# Fitting a helical minibinder to Cas2

A tryptophan, the only one in the target, sits on a strand of this binding site on Cas2, a bacterial CRISPR-associated endoribonuclease. Facing it is a three-helix minibinder of 63 residues. All structures and binding outcomes here are computer predictions, not measurements.

Target sequence: MFVIISYDISEDKRRNRIFKILKDYGQWIQYSVFECDLDKEDYLKMRDRLERTIDKDEDSIRFYFLCANCQDKIEKIGGPDKLFQDSIII

Starting binder: MSEREREELQAVATPEDAELFIYLVLLFVSNGVSPREAVRRALAILVERNRPRLREVRARAAQ

Predicted starting complex, target first:
Amino acid sequence: MFVIISYDISEDKRRNRIFKILKDYGQWIQYSVFECDLDKEDYLKMRDRLERTIDKDEDSIRFYFLCANCQDKIEKIGGPDKLFQDSIII
Amino acid sequence: MSEREREELQAVATPEDAELFIYLVLLFVSNGVSPREAVRRALAILVERNRPRLREVRARAAQ
């Protein structure tokens, strides 16, 4: 099961802890993005550790499943939604 | 993508690079590219996009 993980953690200590958890399961790509190749059991274990670590009101983690049958599946834990449009210049 | 290139990208990546990476991976997969190849292509693009910053950071660190 191939998963891209993007996280947005507001507090430095929690962000470091999230990084360390993700290092147990996958490879850091850049910034706040990891790739993981996991079976279902390991994915659920990783997700549980992440859920117990984040502040659900301040932090968010998105899981992008990239298998052929998974392309429309995005799972998210936590909020708030950080999609507020500040001045983004393209 | 070599481990060296990945480490270099990690040193200079920005939040915009993370968003672009995810966008590119999803775009490639939607066009029928395998997940592993989609990641590889997206990373190659980011490395080229960041090459000028890598040179600048390295030059400054060498002072």

At the start, the binder's helix 1 meets that tryptophan, target W28. Helix 2 lies across target Y31, V33, Y64 and L66, and helix 3 covers target F2. Substitutions are always in the binder, each mutant being built on, and compared with, the best design so far.

## Around target Q30

Problem: Binder T14 grazes target Y31, D17's backbone hydrogen-bonds to target Q30, and I22 rests on target Y64. Is T14W/D17S/I22M neutral for predicted binding?

Solution: No, it is predicted to be detrimental, and the starting design stays. With no reliable pose for this mutant, contacts cannot tell us why.

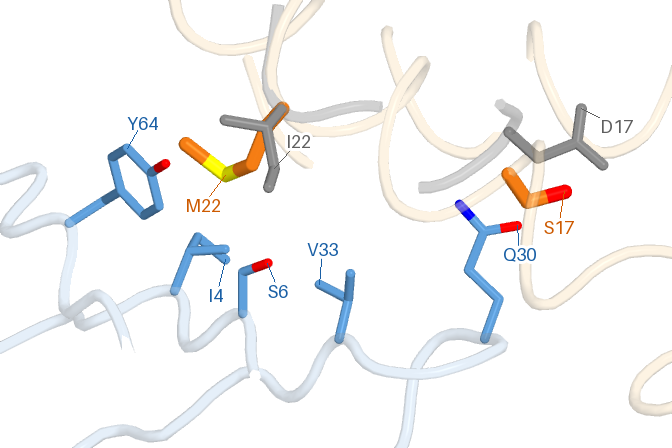
I22M and D17S overlaid on the earlier pose near target Q30, V33 and Y64, with old side chains gray, new ones orange and target residues blue. Dashes in these pictures mark polar contacts in a single prediction; only those that persist from model to model count as bonds in the text.

Problem: On helix 3, L43 brushes target I29, L46 brushes target Q30, and N50 has no lasting contact. Does L43N/L46V/N50Q impair modelled binding?

Solution: No, predicted binding improves greatly, and all three are kept. N43 and Q50 both hydrogen-bond to target Q30, V46 and F21 nestle against it, and N43 also meets target I29. Amides both donate and accept hydrogen bonds, so pairing them with a glutamine plausibly outweighs the contacts that binder Q10 and A13 lose. No substitution can take sole credit.

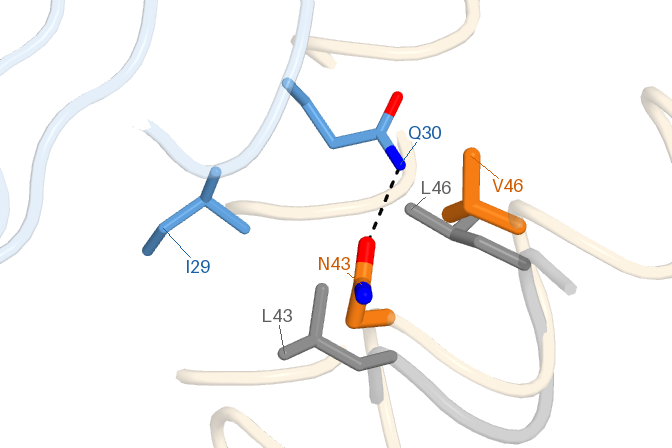
L43N and L46V beside target I29 and Q30.

Problem: P52, on helix 3, makes no steady contact with the target. Suppose we swap in P52A: is that an upgrade?

Solution: Yes, a predicted upgrade, and it is carried forward. Alanine has no steady contact either. Perhaps it stabilizes the helix by supplying the backbone NH that proline lacks.

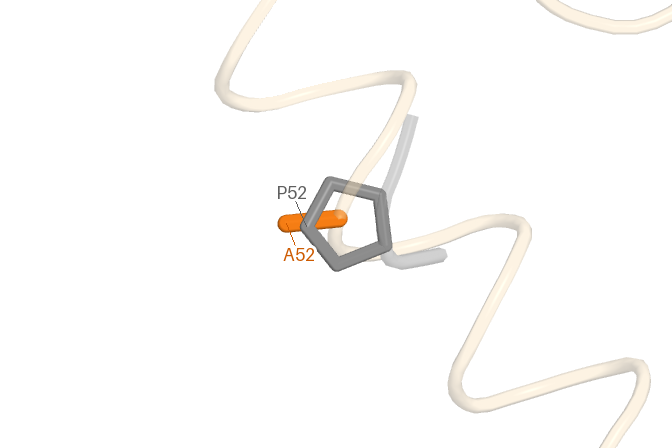
P52A, with no target residue near enough to draw.

## Across the strands, from target L66 to W28

Problem: L26, on helix 2, leans on target Y64. True or false: L26F changes predicted binding very little.

Solution: False; computed binding deteriorates, and leucine stays. The ring keeps target Y64 and adds target L66 and D72, while binder V39 reaches target I29. These extra contacts leave the decline unexplained.

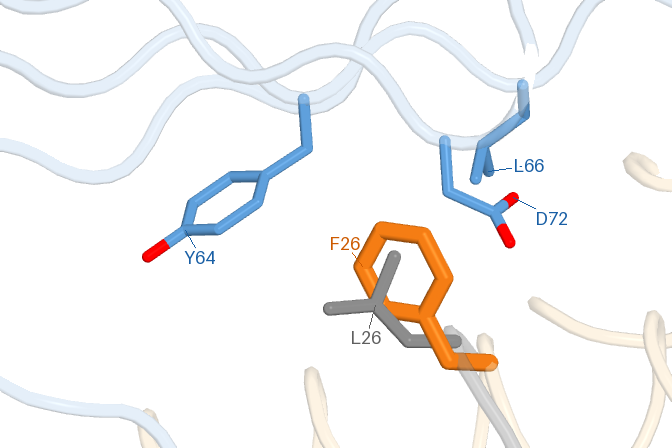
L26F among target Y64, L66 and D72.

Problem: Along helix 3, P35 sits against target F2 and L66, V39 against target F2 and I4, and V46 against target Q30. Weaker or stronger with P35E/V39A/V46S?

Solution: Much weaker, by prediction. E35 keeps proline's partners and hydrogen-bonds to the backbone of target C67. S46 bonds to target Q30, but N43 stops doing so, and A39 only skims the surface. The new bonds probably cannot repay the lost bond and hydrophobic packing.

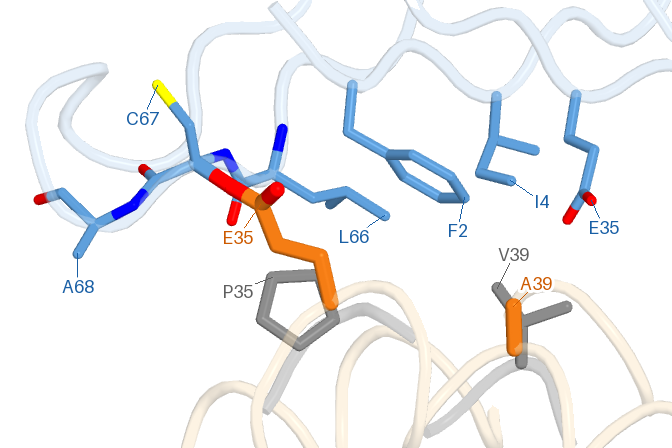
P35E and V39A near target F2, I4, L66 and C67.

Problem: Binder R6 lies on target W28, loop residue A13 grazes target Y31, and F21 covers target I29, Q30 and V33. Is R6F/A13G/F21W a neutral change?

Solution: No, it is highly detrimental to predicted binding. F6 adds target I29 and W21 adds target I4, but G13 has no steady contact. Binder V39 loses target I4, and both N43's bond and V46's packing with target Q30 disappear. The bulky tryptophan may crowd helix 3.

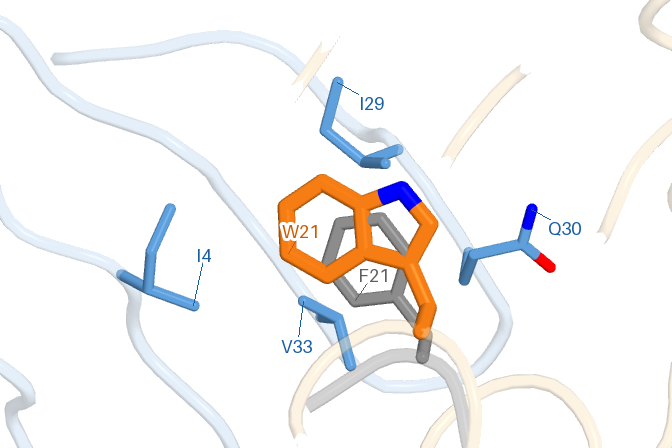
F21W against target I4, I29, Q30 and V33.

Problem: Binder P15 touches target Y31, L26 touches target Y64, and R36 lies on target F2 while forming a salt bridge with target D37. Does P15K/L26Y/R36H impair binding?

Solution: Yes, predicted binding is impaired. K15 trades its packing for a salt bridge to target D8, Y26 adds target L66, and H36 keeps only target F2. Histidine, shorter and mostly uncharged, is likely a poorer partner for aspartate.

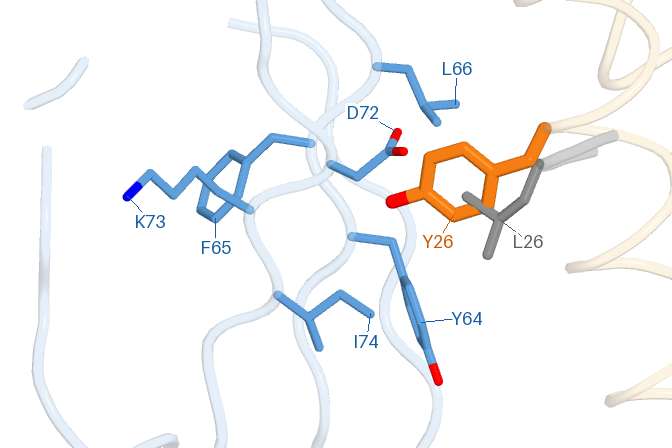
L26Y near target Y64, L66 and D72.

Problem: Binder P35 tucks against target F2 and L66. Suppose P35W goes in alone: would that be an upgrade?

Solution: No, a steep predicted downgrade, with no dependable pose. Tryptophan may be too large here, and proline may also help shape the start of helix 3.

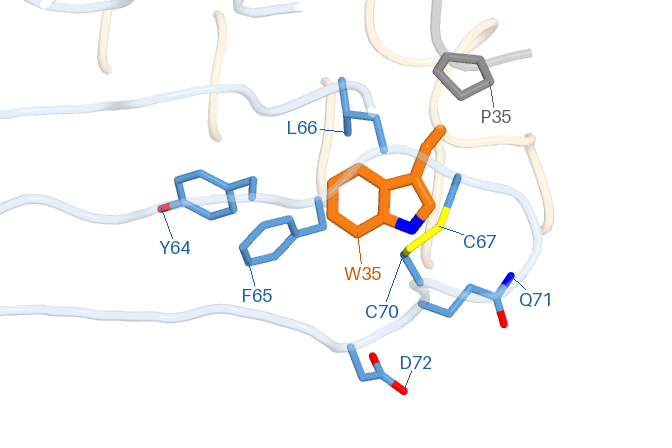
P35W near target Y64, L66 and C67.

## The face of helix 2 and its neighbors

Problem: Binder F21 spans target I29, Q30 and V33, L26 meets target Y64, and V47 just reaches target Q30. True or false: F21W/L26I/V47A makes little difference.

Solution: False; modelled binding deteriorates sharply. W21 exchanges target Q30 for I4, I26 keeps its partner, and A47 loses touch. The binder shifts, gaining some contacts but losing those of R6 with target W28, R36 with target F2 and V39 with target I4. Tryptophan's bulk is again suspect, though not tested alone.

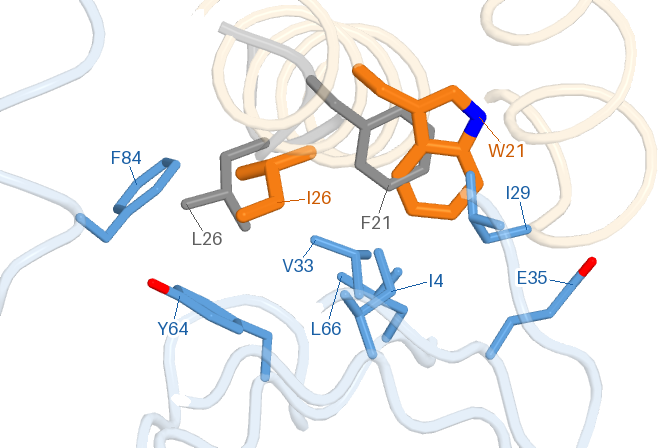
F21W and L26I near target I4, I29, V33 and Y64.

Problem: Binder Q10 rests on target W28, while I22 and L26 share target Y64. Weaker or stronger with Q10L/I22H/L26F?

Solution: Far weaker in the prediction, and the binder's placement is uncertain. One possibility is that polar histidine suits this hydrophobic contact less well than isoleucine.

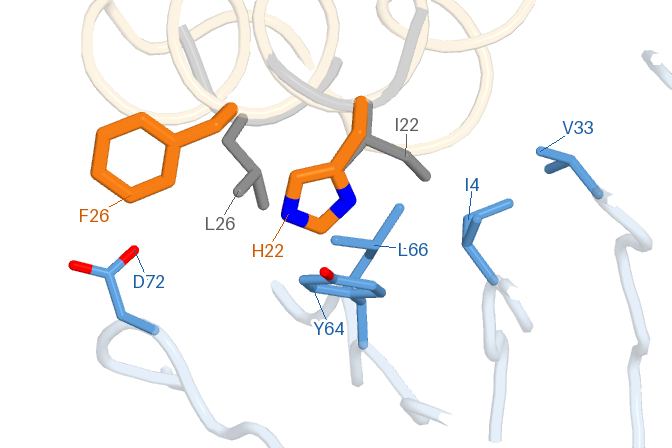
I22H and L26F overlaid on the earlier pose near target V33, Y64 and L66.

Problem: Binder P15 meets target Y31, A18 skims target Y31 and V33, and R36 engages target F2 and D37. Is P15G/A18G/R36L neutral?

Solution: No, it is predicted to be very harmful, and no trustworthy pose emerges. Two glycines may loosen helix 2, and leucine cannot form arginine's salt bridge.

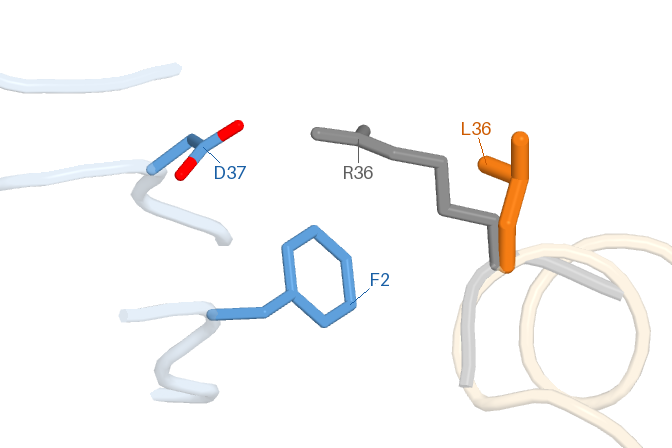
R36L overlaid on the earlier pose beside target F2, E35 and D37.

Problem: Binder Q10, I22 and V25 lie against target W28, Y64 and L66, respectively. Does Q10I/I22N/V25S impair binding?

Solution: Yes, expected binding suffers badly, leaving no clear pose. Asparagine and serine probably make poor partners for aromatic and aliphatic side chains, since burying polar groups costs them their water.

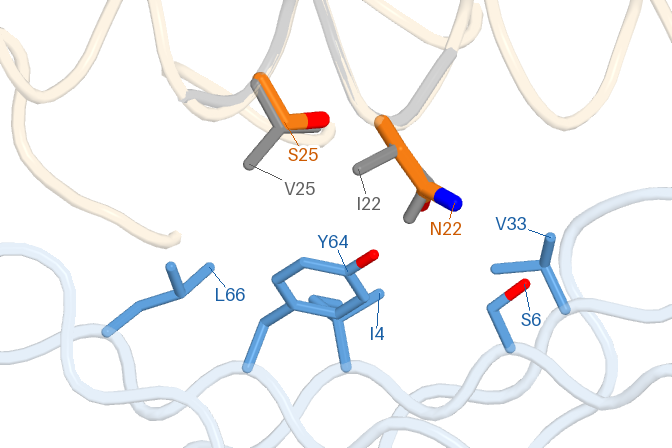
I22N and V25S overlaid on the earlier pose near target I4, Y64 and L66.

Problem: Binder E19 has no stable contact, F21 covers target I29, Q30 and V33, and L26 touches target Y64. Suppose we introduce E19R/F21I/L26F: an upgrade?

Solution: Yes, predicted binding improves, and all three are kept. R19 still lacks a steady partner, I21 retains only target Q30, and F26 spans target Y64 and L66. Target I29 gains a backbone hydrogen bond from binder R6 and packing from V39, while binder V46 leaves target Q30. Because L26F alone is unfavorable, the gain presumably depends on E19R, F21I or both; a smaller residue 21 might let the helices settle differently.

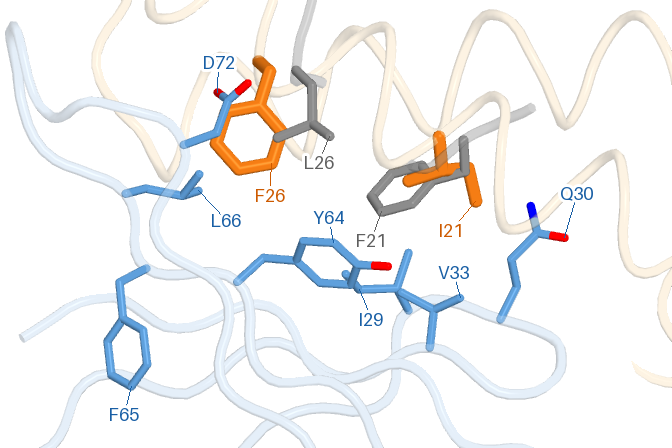
L26F and F21I with target I29, Q30, V33, Y64 and L66.

## The hydrophobic patch and its polar flanks

Problem: Binder R36 engages target F2 and D37, while V47 brushes target Q30 and Q50 hydrogen-bonds to it. True or false: R36Q/V47A/Q50K changes little.

Solution: False; predicted binding falls steeply, without a reliable pose. Glutamine lacks the charge for a salt bridge and lysine's side chain cannot accept a hydrogen bond, so two polar anchors may be disturbed together.

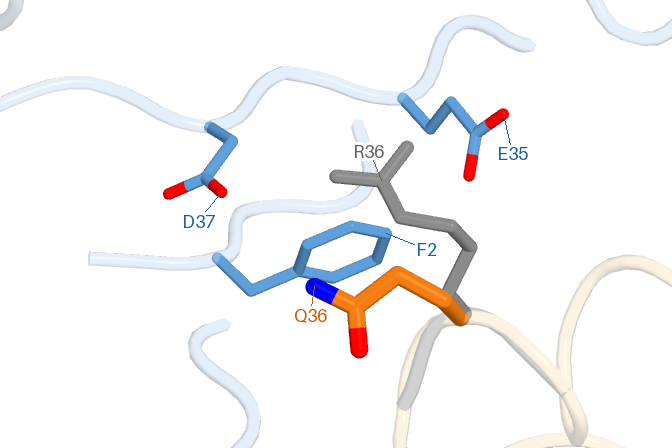
R36Q overlaid on the earlier pose beside target F2, E35 and D37.

Problem: Binder A13 now rests on target Y31, V25 sits on target L66, and V29 grazes target C67. Weaker or stronger with A13I/V25F/V29L?

Solution: Much weaker, as computed, with no settled placement. All three side chains grow, which suggests overcrowding.

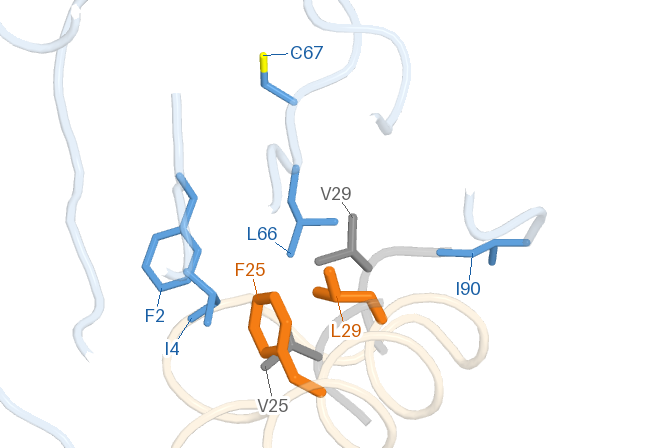
V25F and V29L near target F2, I4, L66 and C67.

Problem: Binder R6 lies on target W28 and hydrogen-bonds to the target backbone at W28 and I29. Binder N43 touches target I29 and, like Q50, bonds to target Q30. Is R6N/N43Q/Q50M neutral?

Solution: No, it is strongly detrimental to modelled binding. N6 keeps only the packing, Q43 redirects its bond to the backbone of target I29, and M50 merely rests on target Q30. Binder R36 also leaves target F2. The lost hydrogen bonds are a likely cause.

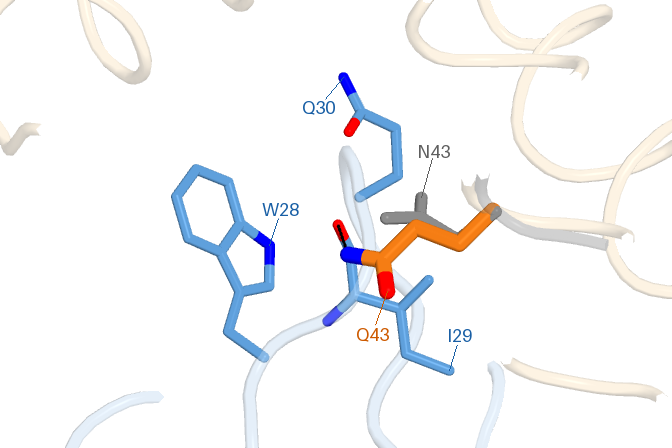
N43Q beside target W28, I29 and Q30.

Problem: Binder R6 holds target W28 and I29, P15 meets target Y31, and R36 engages target F2 and D37. Does R6H/P15R/R36L impair binding?

Solution: Yes, predicted binding is severely impaired. H6 keeps arginine's contacts except the backbone bond to target W28, R15 swaps its packing for a salt bridge to target D8, and L36 hardly reaches the surface. The new bridge apparently cannot offset these losses, which include the bridge to target D37.

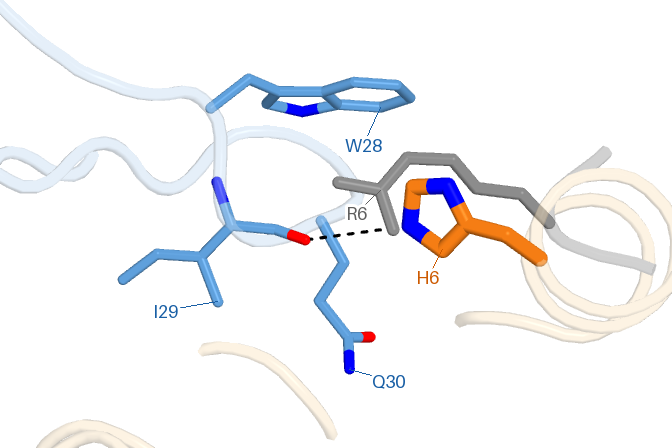
R6H beside target W28, I29 and Q30.

## The whole interface

The best design overall carries L43N/L46V/N50Q, P52A and E19R/F21I/L26F. It is predicted to bind far better than the start, with a confidently modelled interface.

Final binder: MSEREREELQAVATPEDARLIIYLVFLFVSNGVSPREAVRRANAIVVERQRARLREVRARAAQ

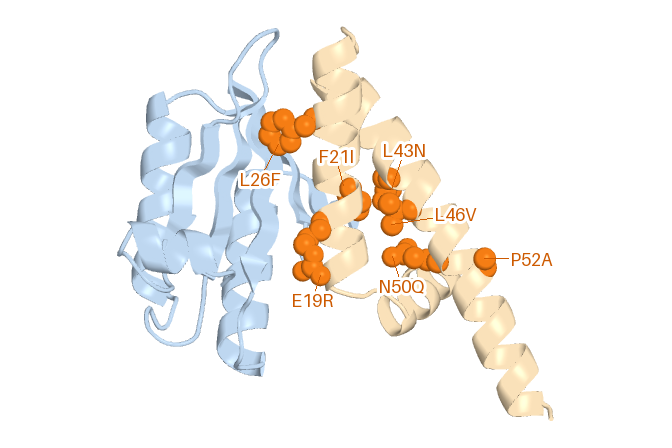
The final complex, with the target pale blue, the binder pale orange and side chains that differ from the start as orange spheres.

So what does Cas2 want? The predictions favor a closely fitted hydrophobic patch: binder I22, V25, P35 and V39 against target F2, I4, Y64 and L66, with compact A13 and P15 on target Y31. Around it they favor specific polar partners: amides at binder 43 and 50 for target Q30, arginine at 36 for target D37, and R6 and Q10 on target W28 and the nearby backbone. Away from the interface, alanine is preferred to proline at binder 52.

The predictions disfavor polar residues in the hydrophobic patch, tryptophan at binder 21 or 35, glycines in helix 2, and trading the salt bridge at target D37 for one at D8. Phenylalanine at binder 26 is favored only in company with I21 and R19. Most of these preferences are inferred from grouped substitutions, and extra contacts alone do not promise stronger predicted binding.